# Editing a minibinder against a Pseudidiomarina chalcone isomerase domain-containing protein

The target is a chalcone isomerase domain-containing protein from Pseudidiomarina.

Target sequence: MKALATILLLAPASVMAACNPPVTTDMQQVGSTRLSVLFWDLYDAELLTDSGSYDNYEQRALRLTYLRDIESAELVESTREEWQRLNIEITEQHEQWLDRLNSIWPDITEGDCLLLVENNAGHGVFYNGQGKLGSIENQTFTDQFFAIWLDKDSRFKDERDELLGVNQ

Starting minibinder: SLAEFFEELEMLYRLMVLEAERKSGKFSPEFREELKDRFKQAKKDLAEIKKLIEEGGDEEEIERLQEELLKKLKKIQEEMEEHAQ

Structure prediction before any mutation:
């Protein structure tokens, strides 16, 4: 009975699809990295722009592919914590943004993706593998969210360089 | 810095507790009780380290305690993987 080989060839049906909504069709990867908390791998990250460079772009996107289950409340709390580490004061407006994120982000299961796209108006638009999740229509939000990974003072310095395509 | 490493330990602890809760159905009742006790002790270790950092305690002692806790958490992770098979 040779059915075992057929199962292995067809098993990929359970593999989670990456976030590839039409809005990213013409975007190009700038770089990629893996983020971990000590020995605990969390997600793979890709930085995308319309030009393929972070020096000259009109649109940018960050695609995260999770390696672990994570609750949406933890994603929200991590966002607050990372802004605080960047010395961003958490104002009432930030609390409204965090509440909005809590309402649009689902819980993450291993293999799921989360994609942030900055549109031409500077709005932060979130997607997952199922489609558009929602948006925060504010350039400052979008800048400060990307800053978590990309600011010069980010605690993810090596990962930032990898995302930006430095040291290729 | 000692404070940055501590924040990573706190985050690691929280992530591992959530993972253990999600995987609890794969564990024996005995191992579930063992995990609860070990995570309870890890939480006490975190509280003690935090207190020492806030009081400006000896940096070499704080580093030693942080490394001991990291080793305990890594061992817990390895055992969780074995018991989830």
């Amino acid at each position: 009975m040779k059915a075992l080989a057929t199962i292995l060839l067809l098993a990929p049906a359970s593999v989670m699809a990456a976030c590839n909504p039409p809005v990213t069709t013409d975007m190009q990867q700038v770089g990629s990295t893996r983020l971990s908390v000590l020995f605990w791998d969390l997600y793979d990250a890709e930085l995308l722009t319309d030009s393929g460079s972070y020096d000259n772009y009109e649109q940018r996107a960050l695609r995260l592919t999770y390696l672990r289950d994570i609750e949406s409340a933890e994603l929200v709390e991590s966002t607050r914590e990372e802004w605080q580490r960047l010395n961003i004061e958490i104002t009432e407006q930030h609390e409204q943004w965090l509440d909005r994120l809590n309402s649009i982000w689902p819980d993450i299961t291993e293999g799921d993706c989360l994609l942030l796209v900055e549109n031409n108006a500077g709005h932060g638009v979130f997607y997952n593998g199922q489609g558009k999740l929602g948006s925060i229509e504010n350039q400052t939000f979008t800048d400060q969210f990307f800053a978590i990974w990309l600011d010069k003072d980010s605690r993810f310095k090596d990962e930032r360089d990898e995302l930006l395509g430095v040291n290729q | 810095s000692l404070a940055e490493f501590f924040e990573e330990l706190e985050m690691l602890y929280r992530l591992m507790v959530l993972e253990a809760e999600r995987k609890s159905g794969k564990f024996s009742p005995e191992f579930r009780e063992e995990l609860k006790d070990r995570f309870k002790q890890a939480k006490k270790d975190l509280a003690e380290i935090k207190k020492l950092i806030e009081e400006g305690g000896d940096e070499e002692e704080i580093e030693r305690l942080q490394e001991e806790l990291l080793k305990k958490l890594k061992k817990i992770q390895e055992e969780m993987e074995e018991h989830a098979q």

Nothing here is measured in a lab: the structures, and the verdict on each edit, come from computer prediction.

## Helix 1 and the target's Val37 to Trp40 stretch

The first design makes the binder edit Leu9Phe, which is predicted to be harmless. Leucine and phenylalanine both rest against the target's Leu38, so the ring seems to do the same hydrophobic job. Nearby, binder Leu15 trades target Val37 for Glu74, and binder Glu19 picks up a salt bridge to target Arg68, with no net benefit. The starting sequence remains the parent, the best design so far and the base for further edits.

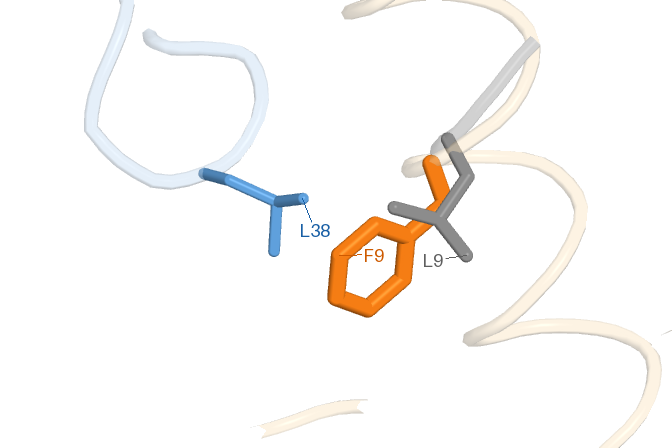
Leu9Phe beside target Leu38, with the old side chain in gray, the new one in orange and target residues in blue. Each close-up shows one of several predicted models, with close polar atoms joined by dashes; the discussion ignores those that don't recur across predictions.

Combining Leu9Ser, Met16Trp and Leu18Tyr is predicted to be very damaging. In the parent, Leu9 touches target Leu38, Met16 lies against target Phe39 and Trp40, and Leu18 has no steady partner. The edited binder cannot be placed with confidence, so there are no new contacts to read. Serine may give up hydrophobic cover, or tryptophan may crowd the target's rings, but the three effects cannot be separated.

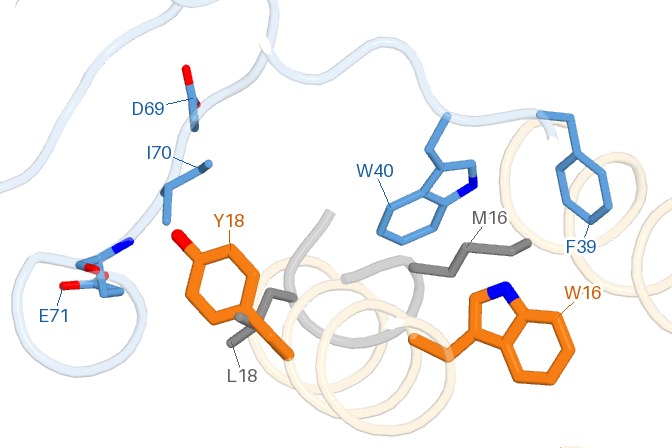
Leu18Tyr and Met16Trp with target Phe39, Trp40, Asp69, Ile70 and Glu71.

With Leu12Phe alone, computed binding goes down sharply. Binder Leu12 sits in the middle of the hydrophobic contact, touching target Leu38, Phe39 and Trp40 at once. No reliable arrangement emerges with phenylalanine, and my inference is that a broad, rigid ring fits this spot poorly.

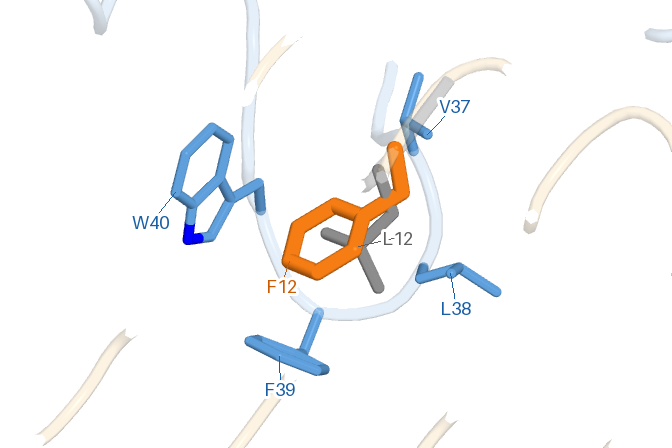
Leu12Phe among target Val37, Leu38, Phe39 and Trp40.

A design carrying Leu12Met, Arg14Tyr and Leu15His comes out far behind in the prediction. Besides altering Leu12, it removes the salt bridge from binder Arg14 to target Glu81 and puts a polar ring where Leu15 meets target Val37, Trp40 and Leu42. Any of these could matter, and the complex is too uncertain to say which. The parent is still unchanged.

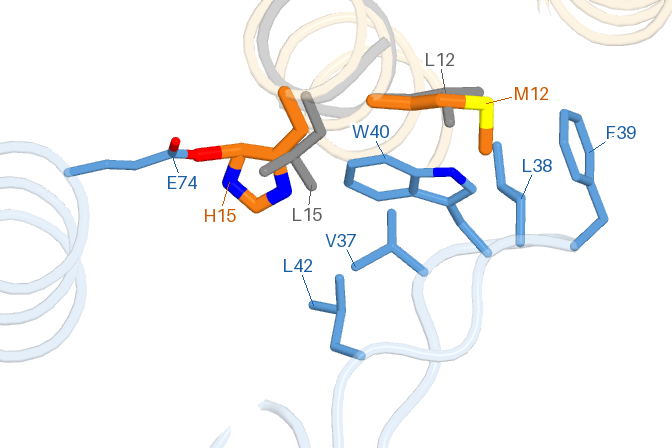
Leu12Met and Leu15His near target Val37 to Trp40, Leu42 and Glu74.

## The edges of helix 1 and the start of helix 3

Leu18Gln is predicted to be helpful. Where leucine makes no steady contact, glutamine reaches target Glu71 and hydrogen-bonds to target Glu74. Binder Leu15 also shifts from target Val37 toward Glu74. An amide can donate hydrogen bonds to carboxylates, which probably explains why it suits this acidic edge better than a hydrocarbon does. This design becomes the parent.

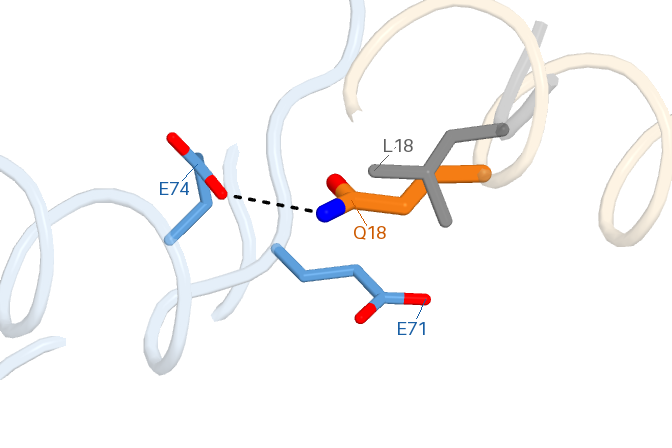
Leu18Gln with target Glu71 and Glu74.

Glu59Pro leaves computed binding about level. Neither residue has a steady contact with the target. Proline often disrupts a helix, but this position is at the start of binder helix 3, where it is usually easier to accommodate. The edit is not kept.

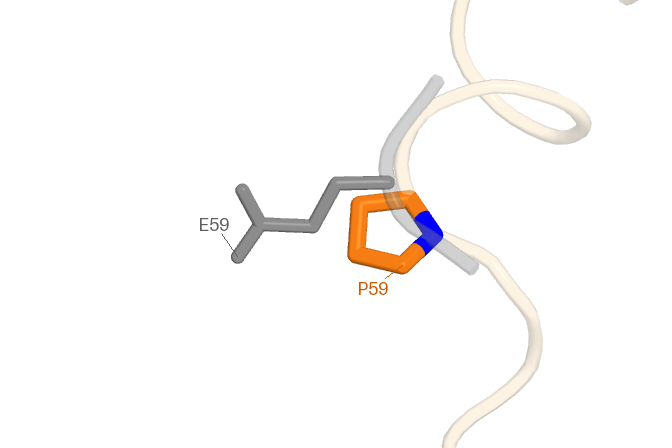
Glu59Pro, with no target residue close enough to be drawn.

Glu8Asp is predicted to be tolerated. The shorter acid retains the contact with target Leu38, adds one with Val37 and forms a salt bridge to target Arg155. That looks attractive, yet it brings no clear gain, perhaps because exposed ion pairs compete with water. The parent keeps Glu8.

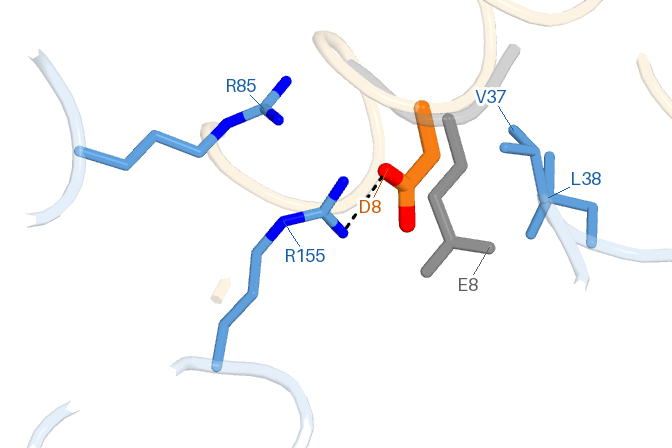
Glu8Asp with target Val37, Leu38, Arg85 and Arg155.

## The middle of helix 1

Together, Leu12Met, Gln18Leu and Arg22Tyr are predicted to be severely harmful. The design gives up the hydrogen bond from Gln18 to target Glu74 and the parent's salt bridge from Arg22 to target Asp69, and its position on the target becomes uncertain. Both designs with Met12 have now fallen far behind. That casts suspicion on methionine, although each carries other edits that could be responsible.

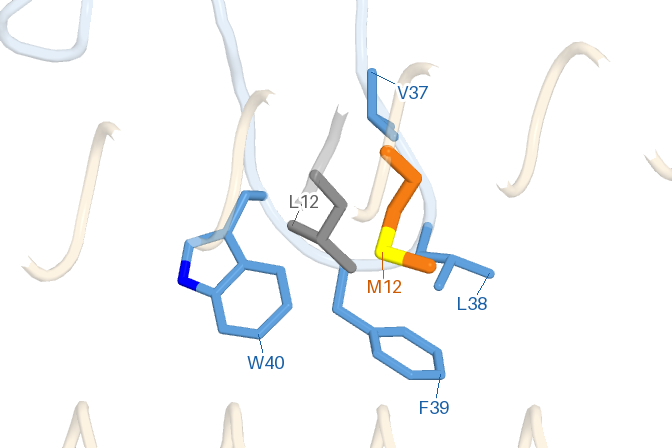
Leu12Met against target Val37, Leu38, Phe39 and Trp40.

Leu12Phe, now made in the Gln18 parent, comes out behind in the prediction, though less drastically than before. This time the complex is readable. Phenylalanine keeps leucine's three partners and adds target Val37, while binder Glu8 gains a hydrogen bond to the backbone of target Leu38. However, binder Leu9 loses Leu38, and binder Met16 and Leu73 both lose target Phe39. The ring appears to prop the surfaces apart, making its own contacts at its neighbours' expense.

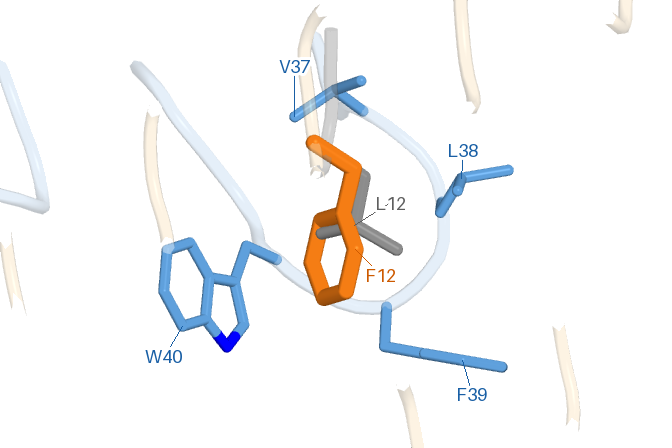
Leu12Phe in the Gln18 parent, with target Val37 to Trp40.

Computed binding goes down steeply with Leu15Arg, Glu19Lys and Leu70Lys. In the parent, Leu15 touches target Trp40, Leu42 and Glu74, Glu19 lies on Trp40, and Leu70 in helix 3 covers target Leu38 and Phe39. The variant has no dependable placement. Three new positive charges around a largely hydrophobic patch may be costly to bury, and Lys19 could also be repelled by target Arg68. None of these edits is carried forward.

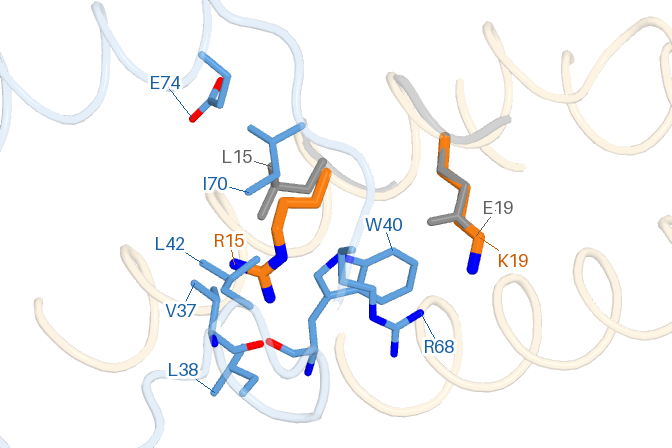
Leu15Arg and Glu19Lys, laid onto the earlier design's pose, near target Val37, Leu38, Trp40, Leu42, Arg68, Ile70 and Glu74.

## Helix 3 and the target's Phe39

Leu70Asp is predicted to be harmful. Leucine leans on target Leu38 and Phe39, whereas aspartate only grazes them. A short side chain ending in a carboxylate offers little hydrocarbon to these residues, which is the likely cost, and Leu70 stays.

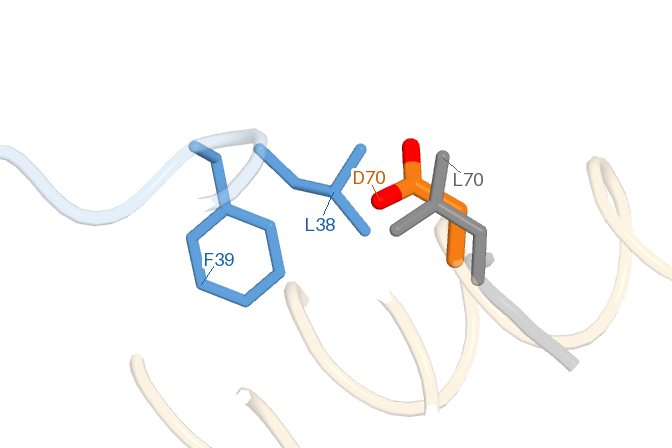
Leu70Asp with target Leu38 and Phe39.

The trio Glu7Arg, Leu9Phe and Leu70Lys is predicted to be harmless overall. Arg7 replaces a salt bridge to target Arg85 with a contact between like charges, so that bridge seems dispensable here. Phe9 again touches target Leu38, and binder Glu8 hydrogen-bonds to that residue's backbone. Lys70 lets go of Leu38 but holds target Phe39, presumably through the long hydrocarbon stem that aspartate lacks. This makes lysine at 70 unlikely to explain the earlier steep loss by itself. With no gain, the parent stands.

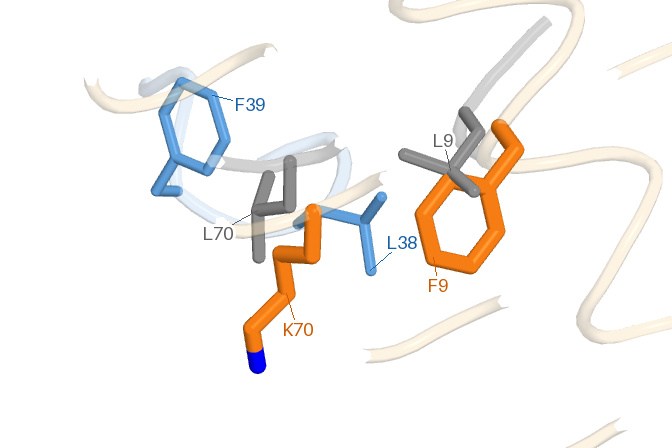
Leu70Lys and Leu9Phe beside target Leu38 and Phe39.

Leu70Tyr, Lys74Tyr and Gln77Glu come out about even with the parent in the prediction. Tyr70 maintains contact with target Leu38 and Phe39, and Tyr74 with Phe39. Glu77 stays on target Phe39 and Trp40 and adds a salt bridge to target Arg68. Helix 3 seems to have room for rings that position 12 lacks, but the set earns nothing extra and is dropped.

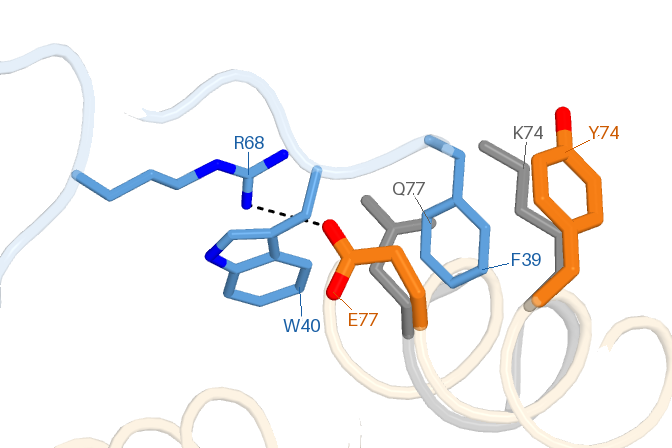
Gln77Glu and Lys74Tyr with target Phe39, Trp40 and Arg68.

## The polar rim and the hydrophobic centre

Gln18Arg makes no appreciable difference to computed binding. Arginine turns the hydrogen bond with target Glu74 into a salt bridge and gives up target Glu71, while binder Leu15 moves from Glu74 back to target Val37. Either polar donor apparently serves this acidic edge, and Gln18 is retained.

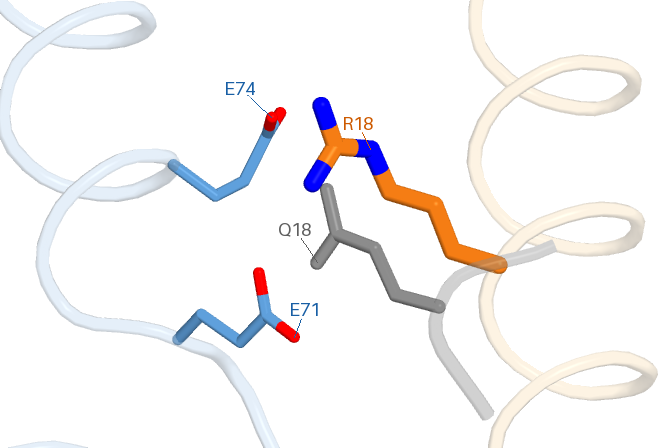
Gln18Arg with target Glu71 and Glu74.

Leu12Asp is predicted to be highly damaging. Leucine's contacts with target Leu38, Phe39 and Trp40 give way to a complex that cannot be modelled confidently. Holding the old arrangement would mean stripping water from a carboxylate and setting it among hydrophobic side chains, a plausible reason for so large a loss.

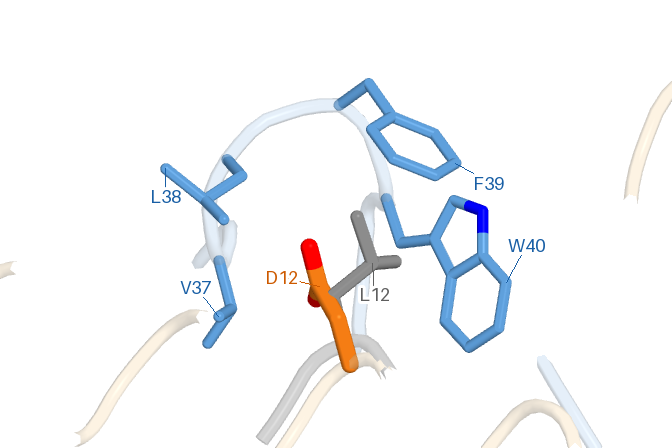
Leu12Asp among target Val37, Leu38, Phe39 and Trp40.

A design with Leu2Val, Gly57Ala and Gln77Lys is predicted to be tolerated. Binder positions 2, in helix 1, and 57, in a loop, have no steady target contact before or after. Lys77 still lies on target Phe39 and Trp40, although its charge is now close to target Arg68. Since designs with either charge at 77 hold level, contact with the rings may matter more than the tip of the side chain. The parent does not change.

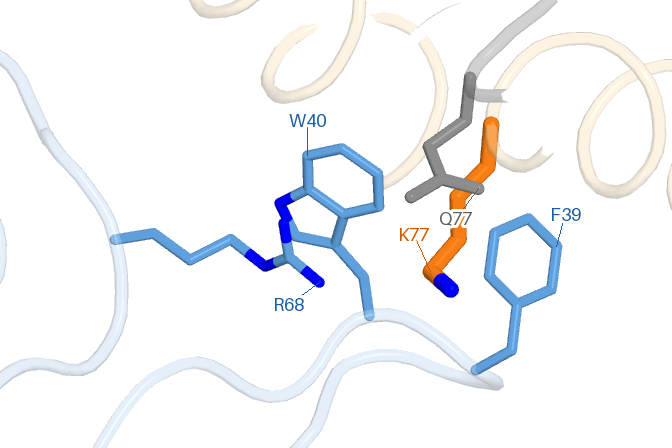
Gln77Lys with target Phe39, Trp40 and Arg68.

Computed binding holds steady with Met11Lys, Leu12Val and Gln77Arg. Like methionine, Lys11 touches target Val37, but it adds a hydrogen bond to target Ser78 and a salt bridge to Glu81, at the price of approaching target Arg155. Val12 keeps all of leucine's partners and adds Val37, as does binder Glu8. Arg77 behaves like lysine, staying on the two rings near target Arg68. Position 12 can therefore take a smaller branched hydrophobe, at least in this company. These edits are not kept either.

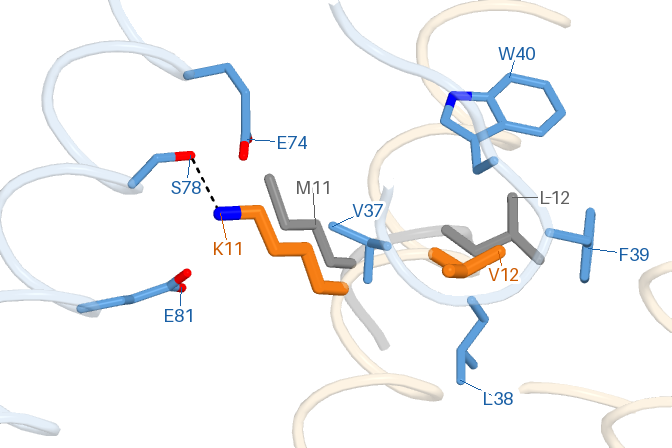
Leu12Val and Met11Lys with target Val37 to Trp40, Glu74, Ser78 and Glu81.

The combination of Leu2Val, Glu8Asp and Met11Gln is predicted to be advantageous. Val2 makes no steady contact, and Asp8 keeps target Leu38 while again pairing with target Arg155. Gln11 preserves methionine's contact with target Val37 and adds hydrogen bonds to target Glu74 and Ser78, without lysine's charge near Arg155. Binder Leu15 also regains Val37. Val2 and Asp8 have each appeared in level designs, so Gln11 is a tempting explanation, but it is never tried alone and the credit belongs to the set. All three edits are kept.

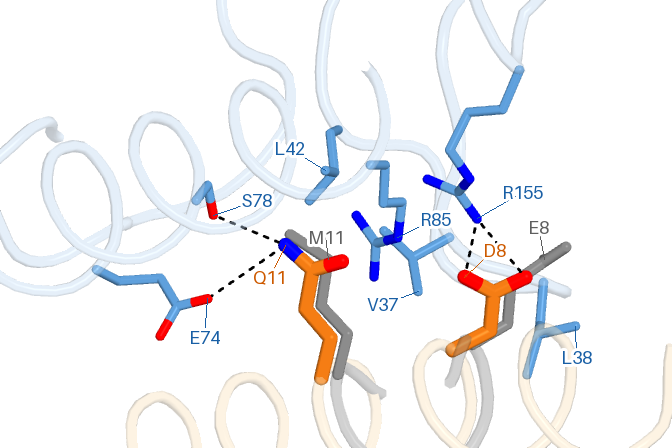
Met11Gln and Glu8Asp with target Val37, Leu38, Leu42, Glu74, Ser78, Arg85 and Arg155.

## The whole interface

The best design of the run carries Leu2Val, Glu8Asp, Met11Gln and Leu18Gln. It comes out ahead of the start in the prediction, with a confidently modelled interface.

Final minibinder: SVAEFFEDLEQLYRLMVQEAERKSGKFSPEFREELKDRFKQAKKDLAEIKKLIEEGGDEEEIERLQEELLKKLKKIQEEMEEHAQ

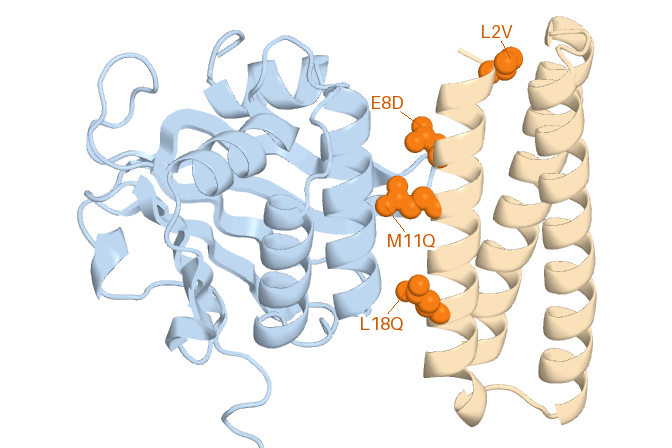
The whole final complex, with the target in pale blue, the binder in pale orange and the side chains that differ from the start as orange spheres.

The predictions favor a close hydrophobic fit around the target's Val37, Leu38, Phe39, Trp40 and Leu42. Binder position 12 is the most clearly demanding: it suits leucine, and valine is tolerated in combination. Phe5 and Leu9 cover target Leu38, with room for a ring at 9. Leu15 and Met16 are best left alone, though they change only within combined designs. From helix 3, binder positions 70, 73, 74 and 77 surround target Phe39. Of these, 70, 74 and 77 accept some variety, and every tolerated replacement is long or bulky enough to keep that contact.

Around this centre, the predictions favor polar side chains facing the target's Glu71, Glu74 and Ser78. Glutamine or arginine suits binder position 18, and glutamine at 11 is part of the best design, where it hydrogen-bonds to Glu74 while Gln18 retains only its Glu71 contact. Salt bridges complete the rim, joining binder Glu7 to target Arg85, Asp8 to Arg155, Arg14 to Glu74 and Glu81, Glu19 to Arg68, and Arg22 to Asp69. No single added bridge, however, gives a clear predicted gain.

The predictions argue against phenylalanine or aspartate at binder position 12, and against aspartate at 70. With less certainty, they also discourage methionine at 12 and polar or charged replacements for Leu15.